The target is an Hpt domain-containing protein from Methylobacterium.

Target sequence: MADWPKDLDRTTHDQVTNLLGAMHARPLLLMLRGLAADLAGNTDGSLVGPDGLASIHRLKSEAGLMGFARLSAACGAFDDVHAGHGPAGSAIPELRSAIASALLIMDDLTGPADLGQASR

Starting minibinder sequence: SPGNIRIYIVRVVFMEIFEKLGDEDEEELKEIKKEIVKAIREEDNERVIRLVKRLIRIVEKKGSDEVSKEIIGKLETLVDLFRRA

Every structure and binding outcome here is a computational prediction, and none comes from an experiment.

Problem: What happens when I9V shortens an isoleucine in the binder's first helix?

Solution: Predicted binding is weaker than for the starting design. Binder Ile9 rests against the target's Leu20 and Leu28, while valine, one carbon smaller, reaches only Leu20. The missing carbon probably helps to span this hydrophobic patch.

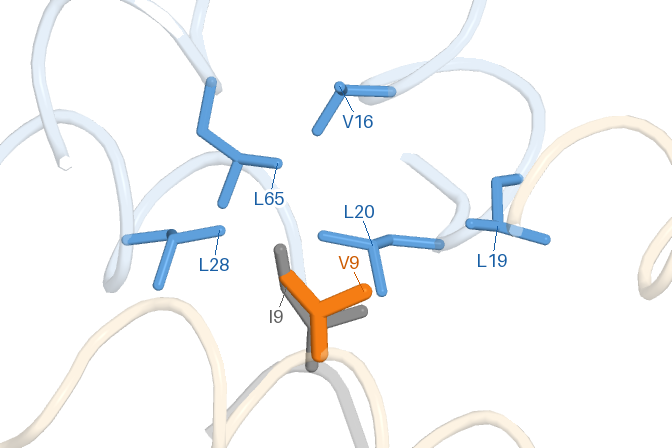
Close-up of I9V, with the old side chain in gray, the new one in orange, and target residues Val16, Leu19, Leu20, Leu28 and Leu65 in blue. The close-ups each come from a single predicted structure, whose polar contacts are dashed; the text counts only contacts that most of the models share.

Problem: How does I9L, which keeps the size but moves the branch point, compare with the starting design?

Solution: It ranks lower. Leucine keeps target Leu20 but trades Leu28 for Leu19. Nearby, binder Arg6 leaves target Leu65, and binder Tyr8 loses its hydrogen bond to the backbone of target His24. Shape seems to matter here as well as hydrophobicity.

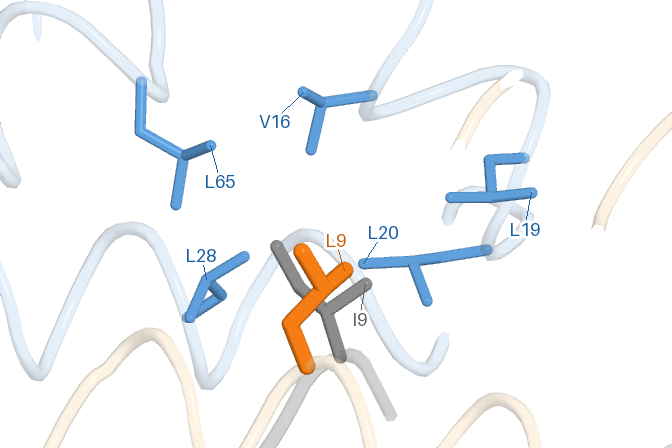
I9L shown with target residues Val16, Leu19, Leu20, Leu28 and Leu65.

Problem: What does an aromatic ring do at the same position, in I9Y?

Solution: The change is predicted to be very damaging. The variant has no reliably modelled placement on the target, so its contacts cannot be read. Tyrosine may be too bulky for the space beside target Leu20 and Leu28.

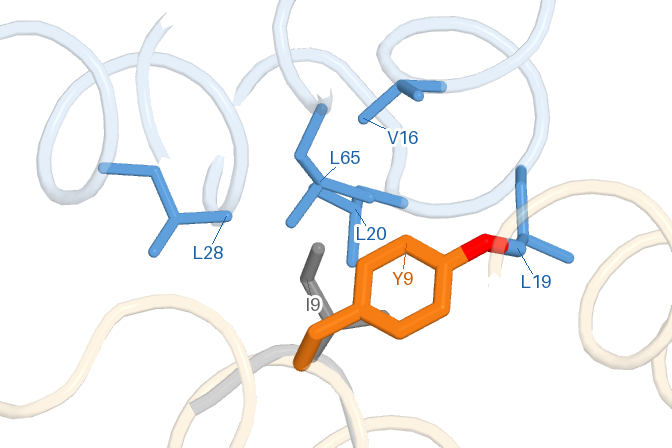
I9Y alongside the target's Val16, Leu19, Leu20, Leu28 and Leu65.

Problem: In the binder's fourth helix, R84L replaces a charged side chain with a hydrophobic one. What follows?

Solution: This is expected to hurt. Binder Arg84 lies against target Thr12 and hydrogen-bonds to Gln15. Leucine, shorter and lacking side-chain donors, finds no lasting partner, which plausibly explains the decline. The hydrogen bond from binder Lys74 to the backbone of target Leu19 also disappears.

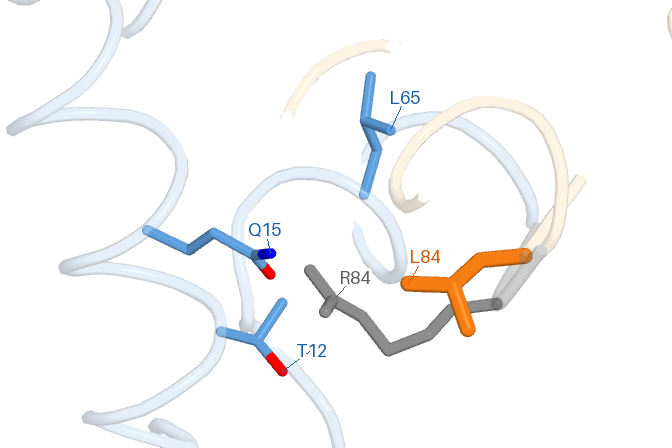
R84L with target residues Thr12, Gln15 and Leu65.

Problem: How does the starting design respond to V12N, which puts a polar amide on the first helix?

Solution: The change is predicted to destabilize the complex. Binder Val12 touches target Leu20 and His24, whereas asparagine retains only Leu20. An amide is probably a poor neighbour for that leucine, which cannot replace its hydrogen bonds to water.

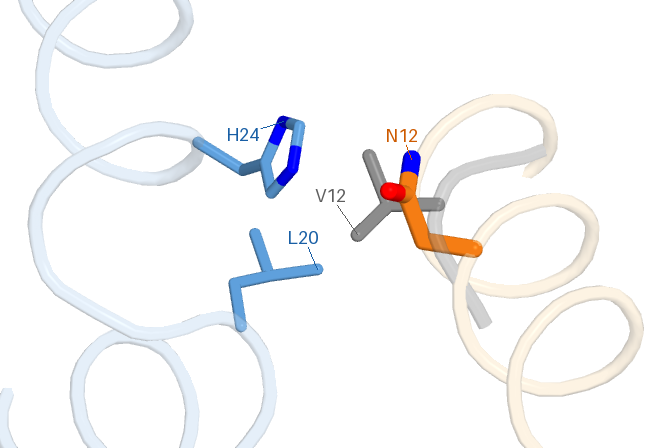
V12N beside the target's Leu20 and His24.

Problem: What is the effect of I9F, which gives the first helix a ring without tyrosine's hydroxyl?

Solution: Predicted binding is much weaker, and the starting design remains the best so far. Isoleucine's fit against target Leu20 and Leu28 gives way to a complex with no dependable geometry. Since both aromatics behave alike, the ring is a likelier cause than the hydroxyl.

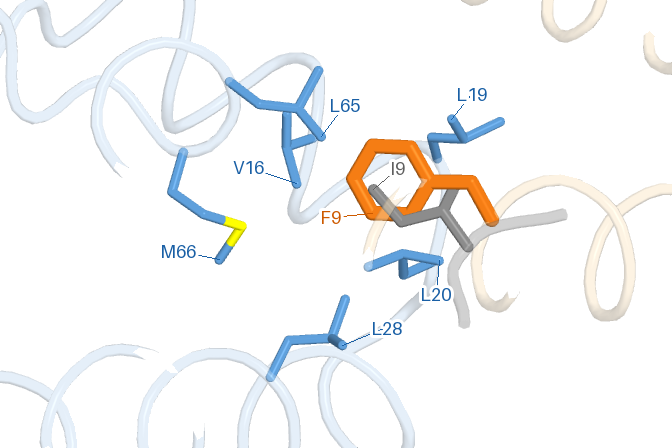
I9F among target residues Val16, Leu19, Leu20, Leu28, Leu65 and Met66.

Problem: N4A trims a side chain at the beginning of the binder's first helix. Where does this variant rank?

Solution: It ranks higher, and N4A is carried forward. Binder Asn4 only grazes target Met31, Arg58 and Glu62, and alanine just brushes Met31. However, binder Arg6 gains a salt bridge with target Glu62. Alanine favors helices, so it may steady this turn and help position its neighbours.

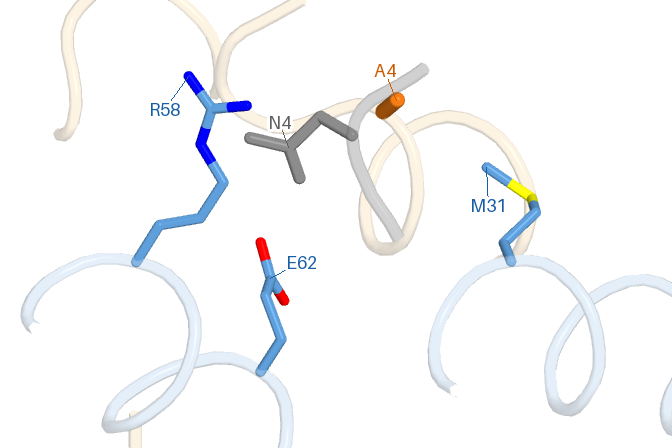
N4A near the target's Met31, Arg58 and Glu62.

Problem: With N4A in place, what comes of adding D80W on the fourth helix?

Solution: The change is predicted to be tolerated, with no clear gain, and is not kept. Binder Asp80 hardly reaches target Gln15, while tryptophan lies against both Thr12 and Gln15. Binder Phe82 meets target Leu65, and binder Arg84 adds a salt bridge to target Asp9 and a hydrogen bond to Thr12, although binder Met15 leaves target His24. The contacts do not explain why these additions bring no benefit.

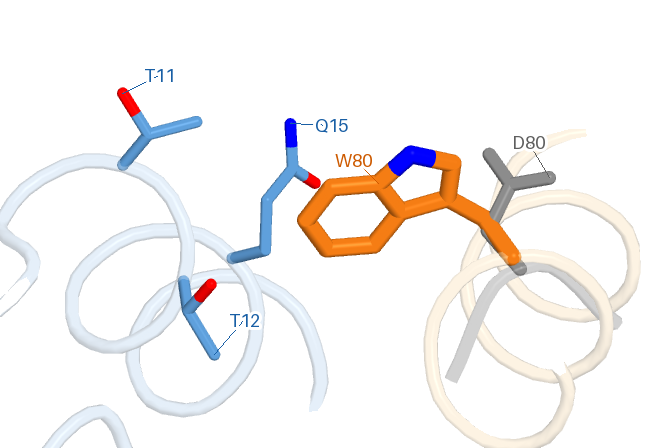
D80W with target residues Thr11, Thr12 and Gln15.

Problem: How does I5V, a small trim in the first helix, affect the best design so far?

Solution: Predicted binding weakens. Binder Ile5 contacts target Leu28, Met31, Leu32 and Glu62. Valine gives up Met31 and Leu32 while picking up Leu65, and the salt bridge from binder Arg6 is lost. It apparently sacrifices packing without gaining enough in return.

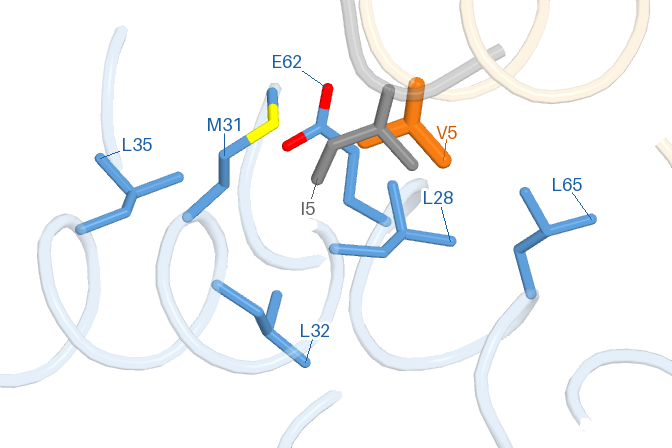
I5V amid target residues Leu28, Met31, Leu32, Leu35, Glu62 and Leu65.

Problem: L81I swaps one isomer for another in the binder's fourth helix. What is the outcome?

Solution: The swap is predicted to be advantageous and joins N4A in the best design so far. Both side chains sit against target Val16 and Leu65, and binder Met15 loses its contact with target His24. These contacts offer no evident reason for the gain.

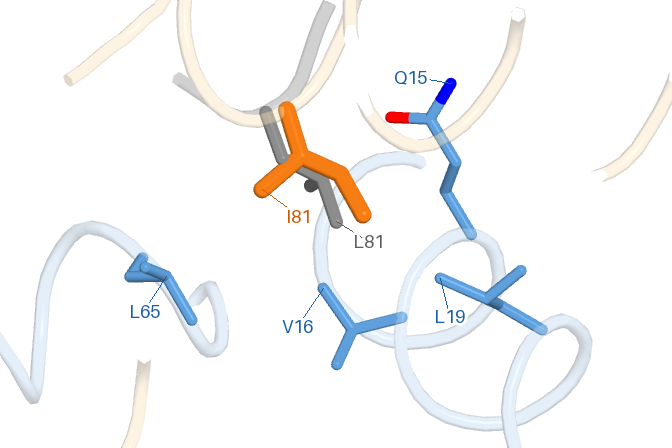
L81I beside the target's Gln15, Val16, Leu19 and Leu65.

Problem: What happens when R6E reverses a charge in the first helix?

Solution: The reversal is expected to hurt. Binder Arg6 hydrogen-bonds to target Ser61, forms a salt bridge with Glu62 and leans on Leu65. Glutamate keeps only the Leu65 contact and brings its negative charge close to Glu62, probably turning attraction into repulsion.

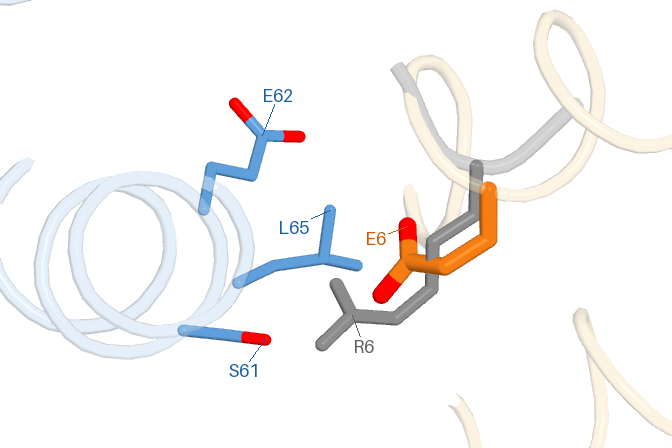
R6E with target residues Ser61, Glu62 and Leu65.

Problem: How does V12Y, which enlarges a first-helix side chain, compare with the best design so far?

Solution: This variant ranks lower. Tyrosine touches target Leu20 and His24 just as valine does, and binder Ile5 gains target Leu65, but binder Tyr8 loses its hydrogen bond to the backbone of target His24. The ring may disturb that neighbour. Together with V12N, this suggests that the position suits a compact hydrophobic residue.

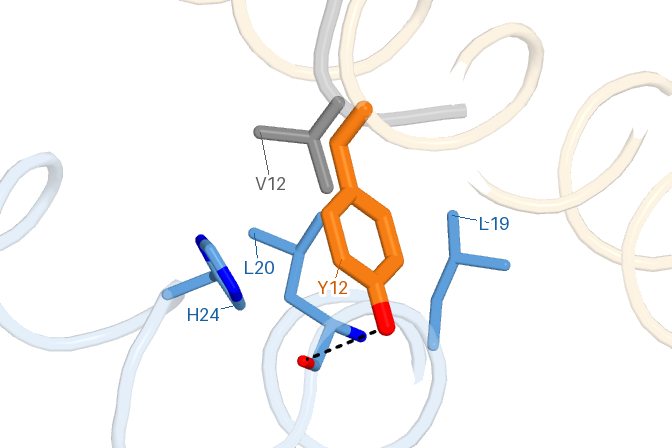
V12Y next to the target's Leu19, Leu20 and His24.

Problem: I81M puts a flexible, unbranched side chain on the fourth helix. How does it fare?

Solution: It is predicted to destabilize the complex. Methionine keeps isoleucine's contacts with target Val16 and Leu65 and adds Leu19, so no lost partner accounts for the result. One possibility is that holding a flexible chain still costs more than the extra packing returns.

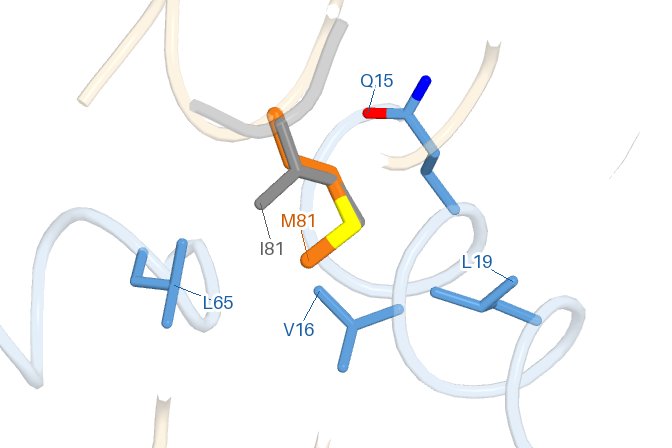
I81M with target residues Gln15, Val16, Leu19 and Leu65.

Problem: What does I9L do now that the binder carries N4A and L81I?

Solution: Predicted binding is far weaker than for the best design so far. Leucine holds target Leu20 but loses Leu28, and binder Tyr8 again loses its hydrogen bond to target His24. The same losses in both backgrounds support the idea that isoleucine's branching fits this site.

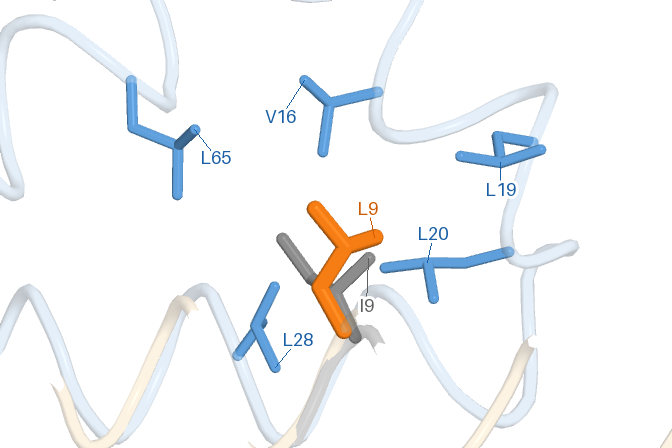
I9L viewed with the target's Val16, Leu19, Leu20, Leu28 and Leu65.

Problem: Where does R6D, with a short acidic side chain on the first helix, rank?

Solution: It ranks far lower. Arginine's bonds to target Ser61 and Glu62 vanish, and aspartate scarcely meets target Leu65, although binder Ile9 now reaches it. Aspartate probably combines an unsuitable charge with too little length to pack as glutamate does.

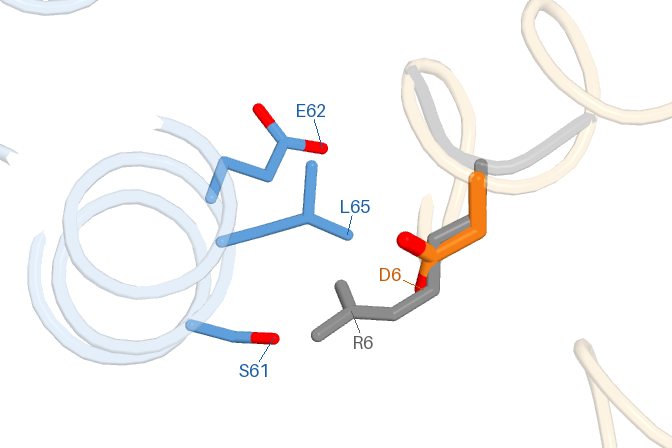
R6D near target residues Ser61, Glu62 and Leu65.

Problem: Y8D exchanges a first-helix ring for a carboxylate. What is the effect?

Solution: The change is predicted to be severely damaging. Binder Tyr8 lies across target His24, Leu28 and Met31 and hydrogen-bonds to the His24 backbone, while aspartate retains only Leu28. Binder Ile5 gains target Leu65, but binder Arg6 loses its salt bridge and binder Ile9 leaves target Leu28. A small charged group seems unable to cover this largely nonpolar surface.

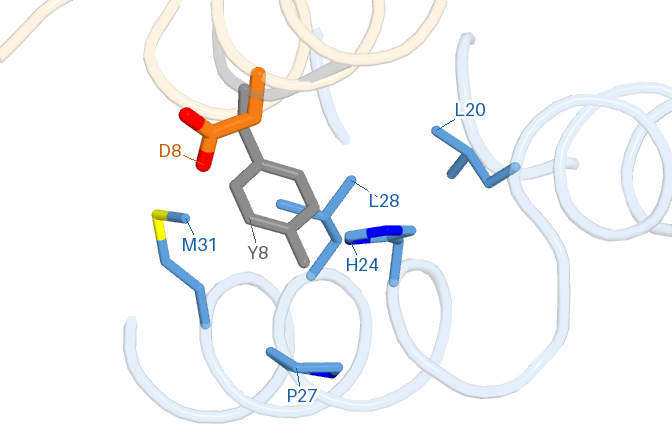
Y8D among the target's Leu20, His24, Pro27, Leu28 and Met31.

Problem: What happens when I5G removes a first-helix side chain altogether?

Solution: Predicted binding is stronger, and I5G is kept. Isoleucine's packing against target Leu28, Met31, Leu32 and Glu62 is gone, but the backbones of binder Gly5 and Ala4 now both hydrogen-bond to target Glu62. Binder Tyr8 gains target Leu20, and binder Ile9 gains target Val16. In exchange, binder Arg6 loses its salt bridge and binder Ile81 leaves target Leu65.

Backbone NH groups in a helix's first turn lack partners within the helix and suit a carboxylate well. Glycine may let them approach Glu62 closely, whereas valine would shed packing yet still stand in the way.

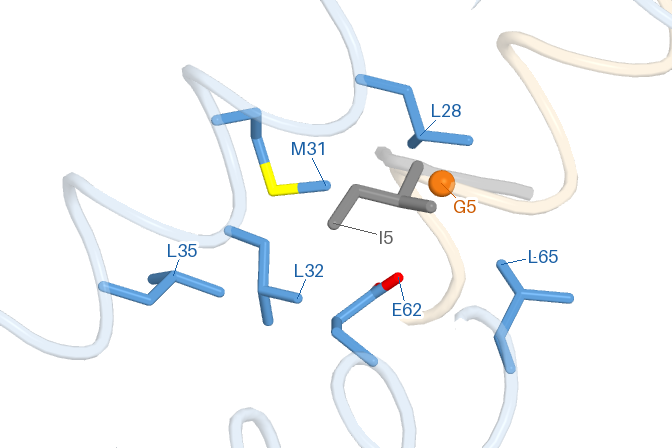
I5G with target residues Leu28, Met31, Leu32, Leu35, Glu62 and Leu65.

Problem: With Gly5 in the binder, how does the neighbouring change R6Y fare?

Solution: It ranks about the same, so the binder keeps Arg6. Tyrosine preserves the contact with target Leu65 but not the hydrogen bond to Ser61, and binder Ile9 loses target Val16. With the salt bridge already absent, packing on Leu65 without a negative charge may be enough here.

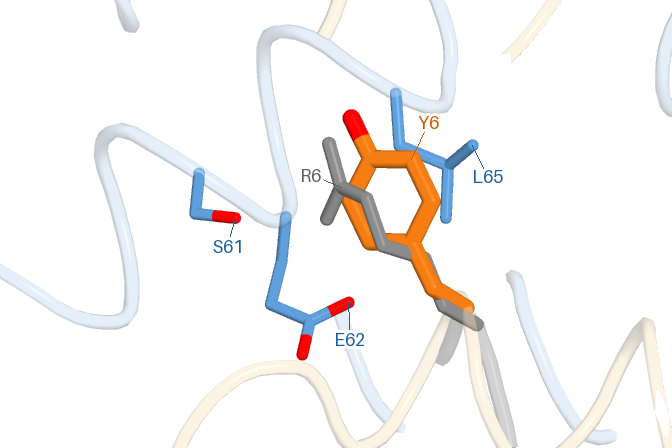
R6Y beside the target's Ser61, Glu62 and Leu65.

Problem: What results from I81F, which places an aromatic ring on the fourth helix?

Solution: It is predicted to destabilize the complex greatly. Binder Ile81 now touches target Gln15 and Val16, and phenylalanine keeps only Val16. Binder Ile9 also loses its own contact with that valine, suggesting that the rigid ring disturbs how both helices sit.

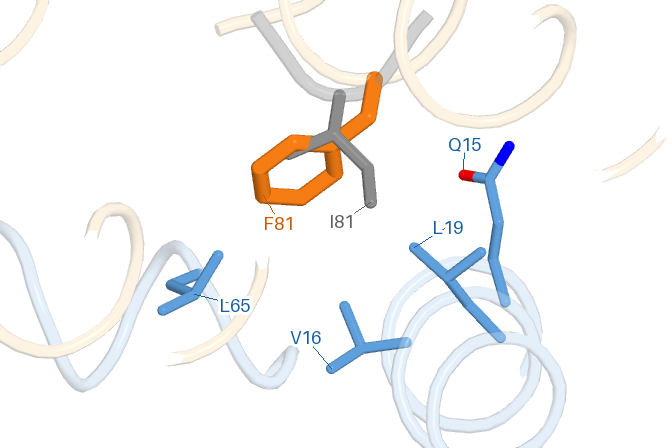
I81F alongside target residues Gln15, Val16, Leu19 and Leu65.

The best design overall carries N4A, I5G and L81I. It ranks far higher than the starting design, and its interface is predicted with confidence.

Final sequence: SPGAGRIYIVRVVFMEIFEKLGDEDEEELKEIKKEIVKAIREEDNERVIRLVKRLIRIVEKKGSDEVSKEIIGKLETLVDIFRRA

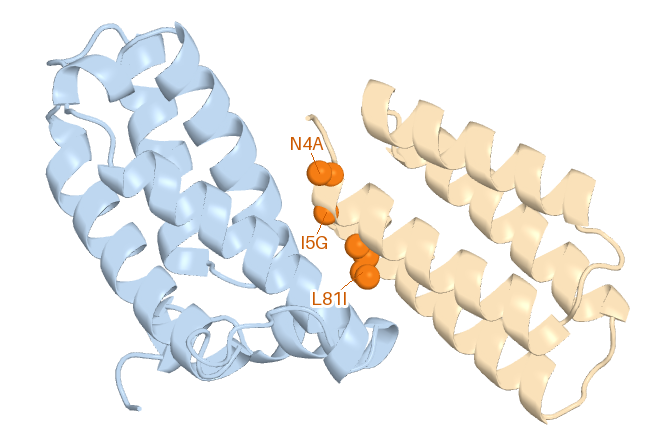
The whole final complex, with the target in pale blue, the binder in pale orange, and the side chains that differ from the start as orange spheres.

The predictions favor a binder that covers the target's hydrophobic Val16, Leu19, Leu20, Leu28 and Leu65 with closely fitting side chains from its first and fourth helices. On the first helix, that means isoleucine at position 9, a compact hydrophobic residue such as valine at 12, and tyrosine at 8 for broad packing and a hydrogen bond to the backbone of target His24. Binder Ala4 and Gly5 are favored at the start of that helix, where their backbone meets target Glu62. Binder position 6 accepts arginine or tyrosine against target Leu65.

On the fourth helix, the predictions favor isoleucine at 81 and arginine at 84, which hydrogen-bonds to target Gln15. Binder Val13, Lys74 and Thr77 gather around target Leu19, and binder Met15 meets target His24 in the final model, though no variant tests these positions.

The changes predicted to be worth avoiding in the binder are acidic residues at 6 or 8, aromatic rings at 9, 12 or 81, asparagine at 12 and leucine at 84. Even conservative choices, such as valine at 5, valine or leucine at 9, and methionine at 81, weaken predicted binding.